Student: The target is an N-acetylglutamate synthase-like GNAT family acetyltransferase from Hyphomicrobiales, and its site spans helices, strands and loops.

Target sequence: MESYALTLIESANDAAAYHEIRHHVLFGGSEEYIRNGPEEVKAENLSLLLKFEGTPIGTVRLDQKGDNKAIVRLVAIVSNLQRQGHGTALMDQVARLALSLGIKELLVNARPSASGFYLRLGYSPFTFEPDNYGGIQLRKMIS

Starting minibinder: MKEDLKPTKEDLKFVFKLIDKYVGKGDFKKLKEEVKKRFKDLDKKEYKRFARRLLQKAADSMTF

Here is the predicted structure of the unmutated complex.
Amino acid sequence: MESYALTLIESANDAAAYHEIRHHVLFGGSEEYIRNGPEEVKAENLSLLLKFEGTPIGTVRLDQKGDNKAIVRLVAIVSNLQRQGHGTALMDQVARLALSLGIKELLVNARPSASGFYLRLGYSPFTFEPDNYGGIQLRKMIS
Amino acid sequence: MKEDLKPTKEDLKFVFKLIDKYVGKGDFKKLKEEVKKRFKDLDKKEYKRFARRLLQKAADSMTF
């Protein structure tokens, strides 16, 4: 294993790593975190685990919306590995997987402080869903 | 009966601003403190149920 792998959740160990990363990185270990909420159980929504040299380091959910579109949700990289290029690698792997599935547009609804990251990756402003939360909605056409 | 207590759009906007302010810094202690302060009139069971619904809606809506 030379670099990165982005995989579906296929084992109990992968599922544990997936939820542990999300729980700590995005939800602060909150007791109220729910592993299998309504969006997690939809077949069109893919739960994905990023491994670097075999080790789980990040997560993402890819919500397929039809019409060659998908929304990227819940991007996380383990805390001690942040700001080292792994987020960029994760998004590159997401784009590669999405293309293999016939997806041509990736959509994000990012918190304002994270929007710069997506803008640097070539996303641009594009409204795609009702947003009463103050997110920055962006789109990237992929090829 | 408090099982029907749901976050309003205003509740979600408030929490989203806190997430934007604190999650990128890893400061979940301050996030939790501000959320508890905002909803201090809920008793312990009400708060836990309400917080679970808030987190579920945030998880369903955000890229991060």

Tutor: The structures, and whether a mutation helps, harms or preserves binding, are computed rather than measured. Mutated residues are always the binder's, and the partners they touch are the target's.

Student: In the binder's tail, T63 rests against V72, V108 and Y118 and hydrogen-bonds to the target backbone. Is T to G at position 63 an improvement?

Tutor: No, a large predicted regression. No reliable pose emerges. Glycine probably loosens the tail and forfeits the hydroxyl's bonds to V72 and N109.

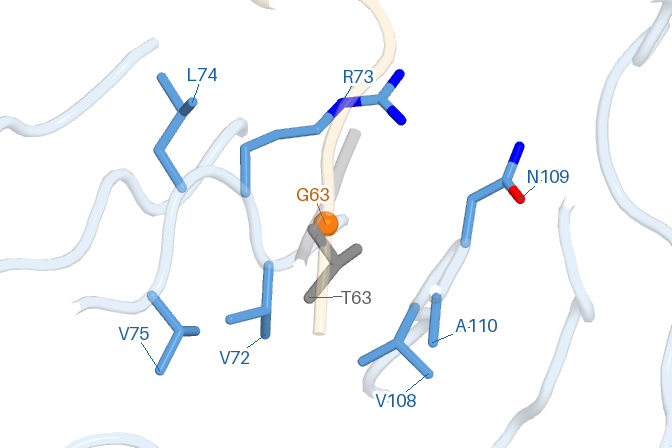
T to G at position 63, overlaid on the earlier pose near V72 and N109, with old side chain gray, new orange and target blue. The close-ups each come from a single predicted structure, whose polar contacts are dashed; only those that persist from model to model count as bonds in the text.

Student: Take L to F at position 55, A to Q at 59 and F to W at 64. L55 touches F27 and E32; A59, F27 and L74; F64, L26 and L74. Is association less stable?

Tutor: No, it is predicted to be more stable, making this the working design. F55 keeps E32, Q59 hydrogen-bonds to L26's backbone, and W64 reaches V75 and R111. Any of these might contribute.

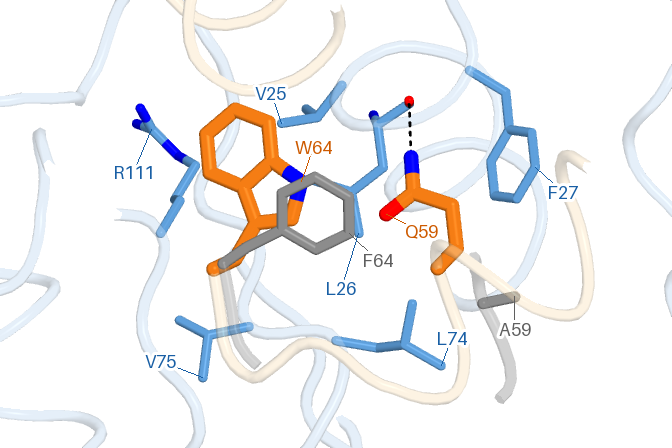
F to W at position 64 and A to Q at 59, near target L26, F27 and R111.

Student: F16 lies against R111 and the Y133–G135 loop, while D60 salt-bridges R61. Could F to R at position 16 with D to E at 60 boost binding?

Tutor: No, predicted binding falls sharply, without a dependable pose. Arginine beside target R111 may bring repulsion.

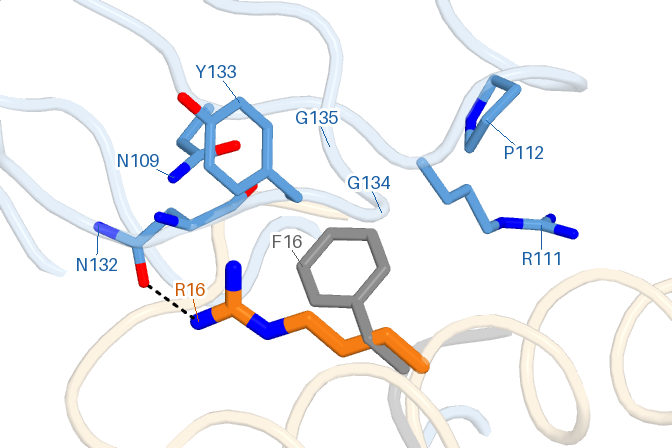
F to R at position 16, near target R111 and Y133.

Student: K13 leans on Y133, which K57 only grazes. Does K to L at position 13 with K to G at 57 improve binding?

Tutor: No, modelled binding worsens. L13 keeps Y133, but G57 has no lasting contact and binder D60 loses its salt bridge. Glycine may destabilize the third helix.

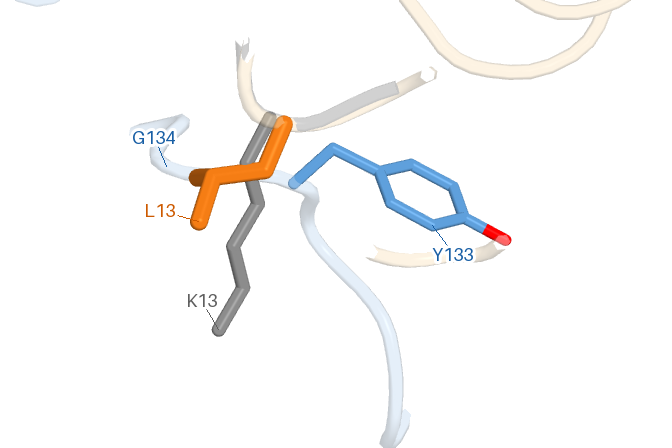
K to L at position 13, near target Y133.

Student: Consider F to I at position 16, F to M at 55 and D to A at 60. Their current partners include R111, E32 and R61, respectively. Stronger or weaker?

Tutor: Predicted to be much weaker. M55 adds F27 and Y33, but I16 retains only Y133 and A60 cannot pair with R61. Those losses probably dominate.

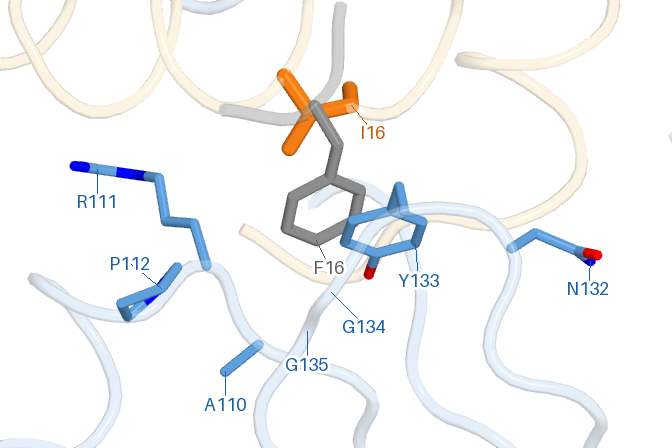
F to I at position 16, near target R111 and Y133.

Student: Q59 touches F27 and bonds to L26's backbone. Can I order Q to Y at position 59 without losing binding?

Tutor: Yes, binding is expected to improve, and this becomes the working design. Tyrosine keeps that bond while nestling against L26, F27 and L74, so its ring apparently suits this hydrophobic patch.

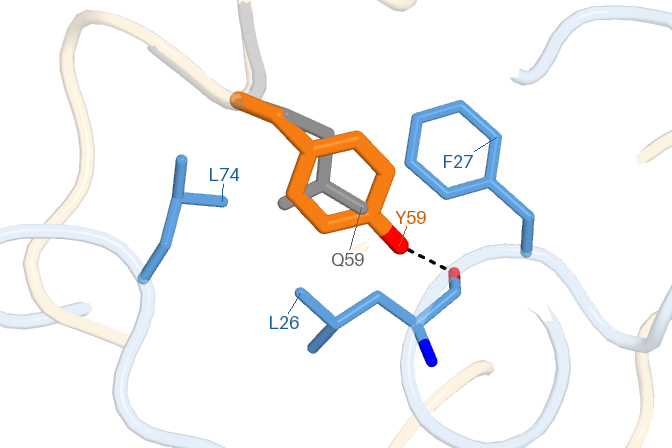
Q to Y at position 59, near target L26, F27 and L74.

Student: K13 touches Y133, and M62 pairs backbones with L74. Is K to R at position 13 with M to E at 62 an improvement?

Tutor: No, a predicted regression. Both contacts survive and E62 adds R111, so the contacts don't explain it.

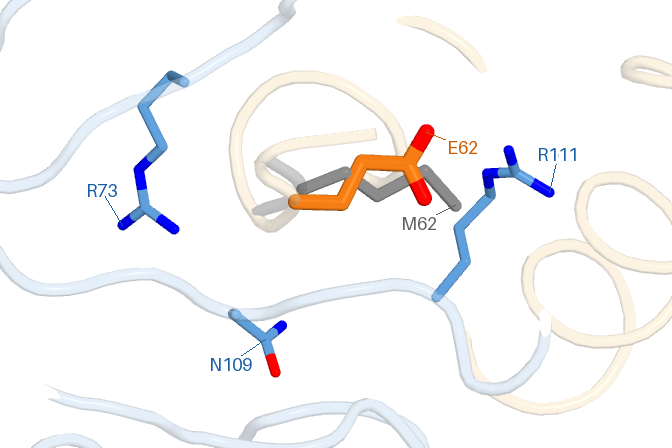
M to E at position 62, near target R73 and R111.

Student: In the first helix, K9 salt-bridges D131 and, like L12, touches Y133. Does K to S at position 9 with L to V at 12 destabilize association?

Tutor: No, computed stability is about the same, and the working design stays. S9 hydrogen-bonds to D131 and V12 keeps Y133, which seems sufficient.

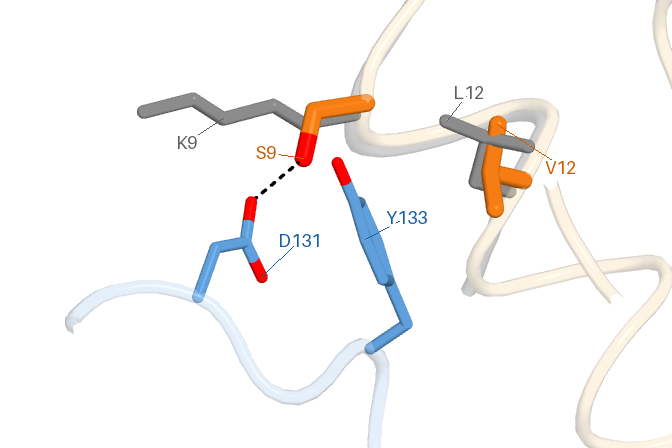
K to S at position 9 and L to V at 12, near target D131 and Y133.

Student: K9, K13 and F16 all touch Y133. Could K to E at position 9, K to G at 13 and F to Y at 16 boost binding?

Tutor: No, predicted binding drops steeply. Y16 keeps the ring's contacts, but E9 trades the D131 salt bridge for N132, and G13 merely brushes the loop. Charge reversal and a floppier helix are plausible causes.

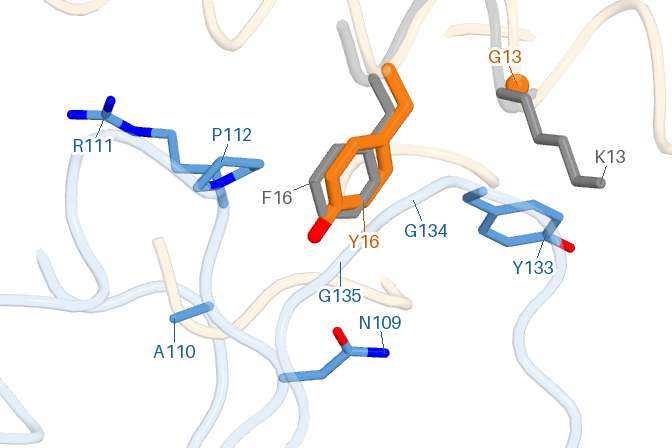
F to Y at position 16 and K to G at 13, near target R111 and Y133.

Student: Binder K32 salt-bridges target E32, and T63 bonds to V72 and N109. Does K to H at position 32 with T to S at 63 improve binding?

Tutor: No, this candidate is predicted to be roughly neutral and isn't kept. H32 hardly reaches the target, while S63 preserves threonine's hydrogen bonds. Set beside glycine, that suggests the hydroxyl matters more than the methyl.

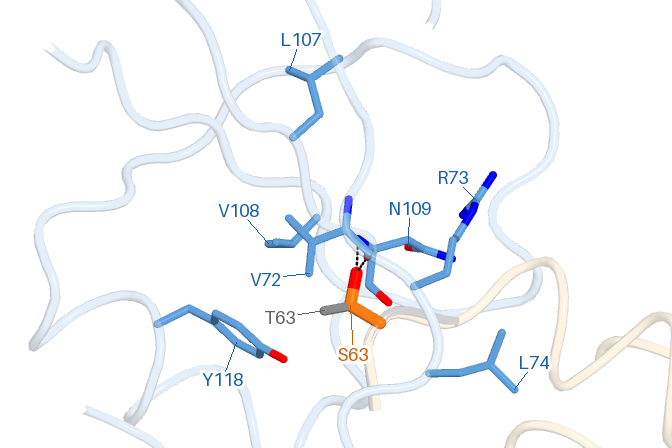
T to S at position 63, near target V72 and N109.

Student: Q56 touches I34, Y59 the L26 patch, and W64 both L26 and R111. Do Q to H at position 56, Y to E at 59 and W to F at 64 strengthen or weaken binding?

Tutor: They are predicted to weaken it. H56 and F64 keep those partners, but E59 loses L26. A charge against hydrophobic F27 and L74 may be costly.

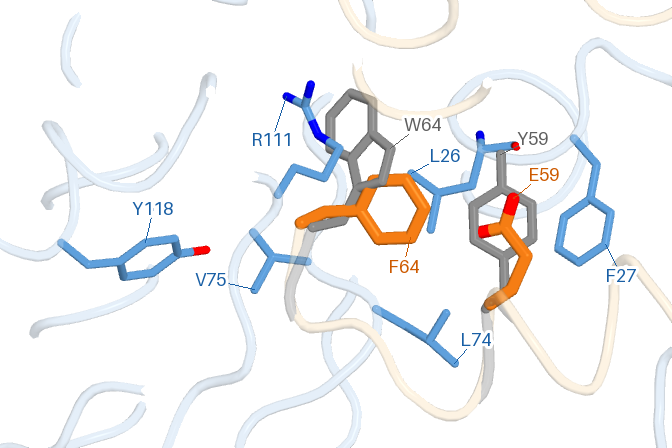
W to F at position 64 and Y to E at 59, near target L26 and L74.

Student: K48 skims E31, while A51 and F55 touch E32. Can I safely order K to M at position 48, A to I at 51 and F to Y at 55?

Tutor: Yes, predicted binding holds steady, though the working design stays. M48 meets E31, I51 keeps E32 and Y55 adds F27, perhaps offset by binder K32's lost salt bridge.

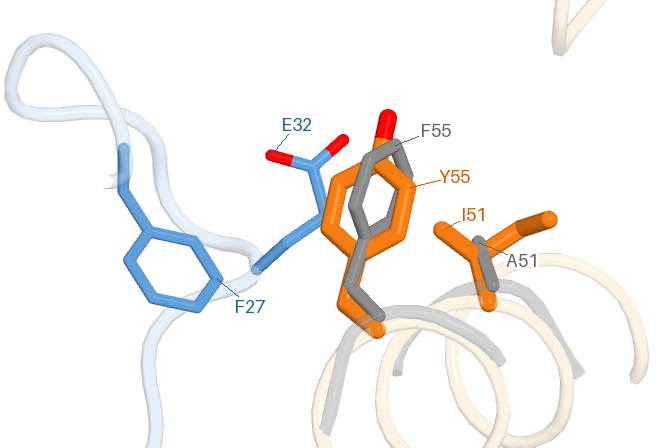
F to Y at position 55 and A to I at 51, near target F27 and E32.

Student: D20 salt-bridges R111 and bonds to S113, while F28 covers target L26, F27 and G28. Is D to N at position 20 with F to H at 28 an improvement?

Tutor: No, a large computed regression. N20 keeps the S113 bonds but loses R111, and H28 exchanges some packing for bonds to the target backbone. Lost charge or lost hydrophobicity could be responsible.

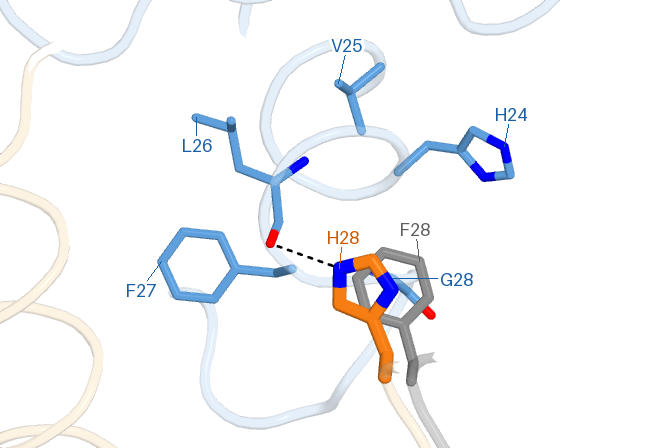
F to H at position 28, near target L26, F27 and G28.

Student: With K13 on Y133 and F28 on that same patch, does K to W at position 13 with F to V at 28 make association less stable?

Tutor: Yes, far less stable in the prediction. W13 adds G134, but V28 reaches only target G28, probably being too short to cover L26 and F27.

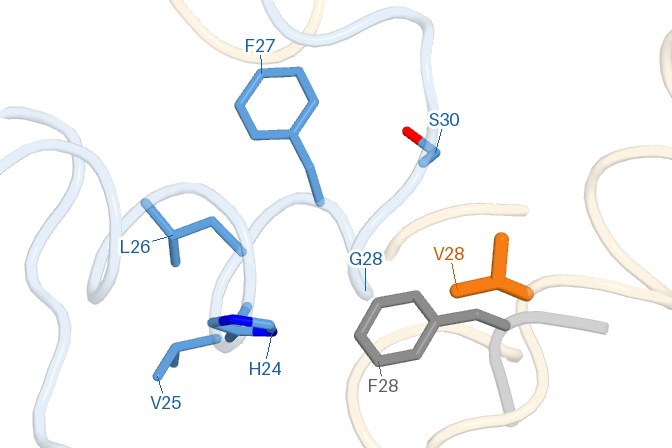
F to V at position 28, near target L26, F27 and G28.

Student: Q56 rests on I34, and W64 on L26 and R111. Could Q to N at position 56 with W to F at 64 boost binding?

Tutor: Yes, a boost is predicted, and both enter the working design. N56 adds F27 and hydrogen-bonds to the E32 and I34 backbones, while F64's backbone bonds to R111. The shorter amide may fit better, though neither mutation is tested alone.

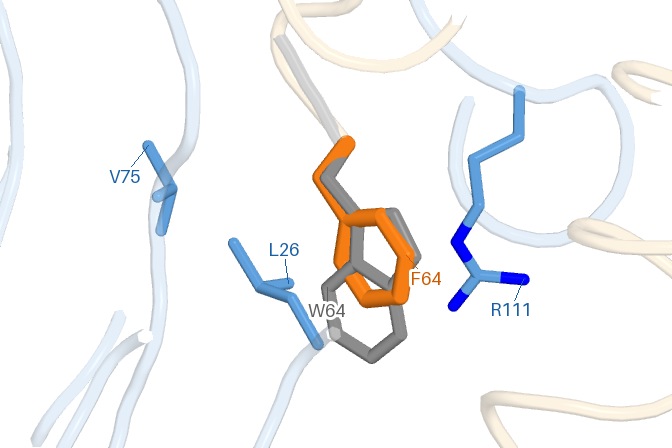
W to F at position 64, near target L26 and R111.

Student: F16 touches R111, Y133 and G135, R49 has no regular partner, and T63 bonds to V72 and N109. Do F to E at position 16, R to E at 49 and T to S at 63 improve binding?

Tutor: No, predicted binding worsens. E16 retains only Y133, E49 stays unengaged and S63 keeps its bonds. Since serine appears tolerated earlier, losing the ring is the likelier cause.

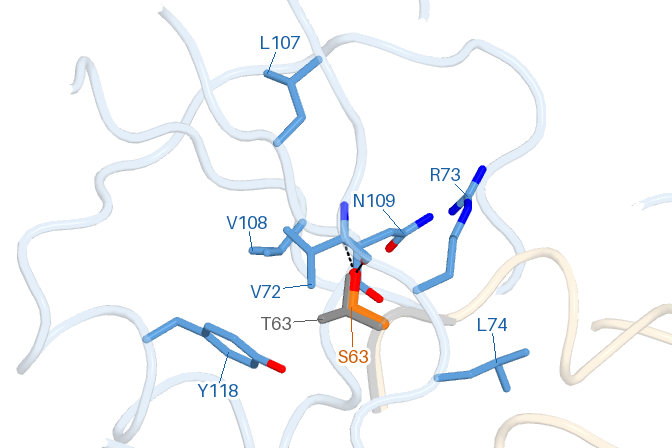
T to S at position 63, near target V72 and N109.

Student: Which candidate is best overall?

Tutor: The one carrying L to F at position 55, Q to N at 56 and A to Y at 59, with F64 restored. It is predicted to bind far better than the start, with a confidently modelled interface.

Final sequence: MKEDLKPTKEDLKFVFKLIDKYVGKGDFKKLKEEVKKRFKDLDKKEYKRFARRLFNKAYDSMTF

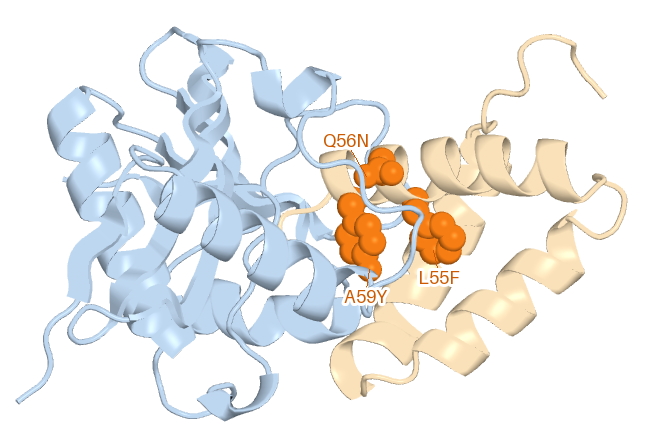
The final complex, target pale blue and binder pale orange, with side chains that differ from the start as orange spheres.

Student: What does this target want from a binder?

Tutor: The predictions favor a tail that pairs backbones with target L74, V75 and N109, with a small hydroxyl side chain at binder position 63. They favor aromatic rings at binder positions 28, 59 and 64 around target L26 and F27, and phenylalanine at 16 against R111 and Y133. Polar support comes from binder D20 and D60, paired with target R111 and R61, and from binder N56 bonding to the target backbone.

They disfavor glycine at 63. Less certainly, since these mutations come in groups, they argue against glycine in the helices, replacing binder F16 or F28, neutralizing D20 or D60, and placing acids at 9, 59 or 62.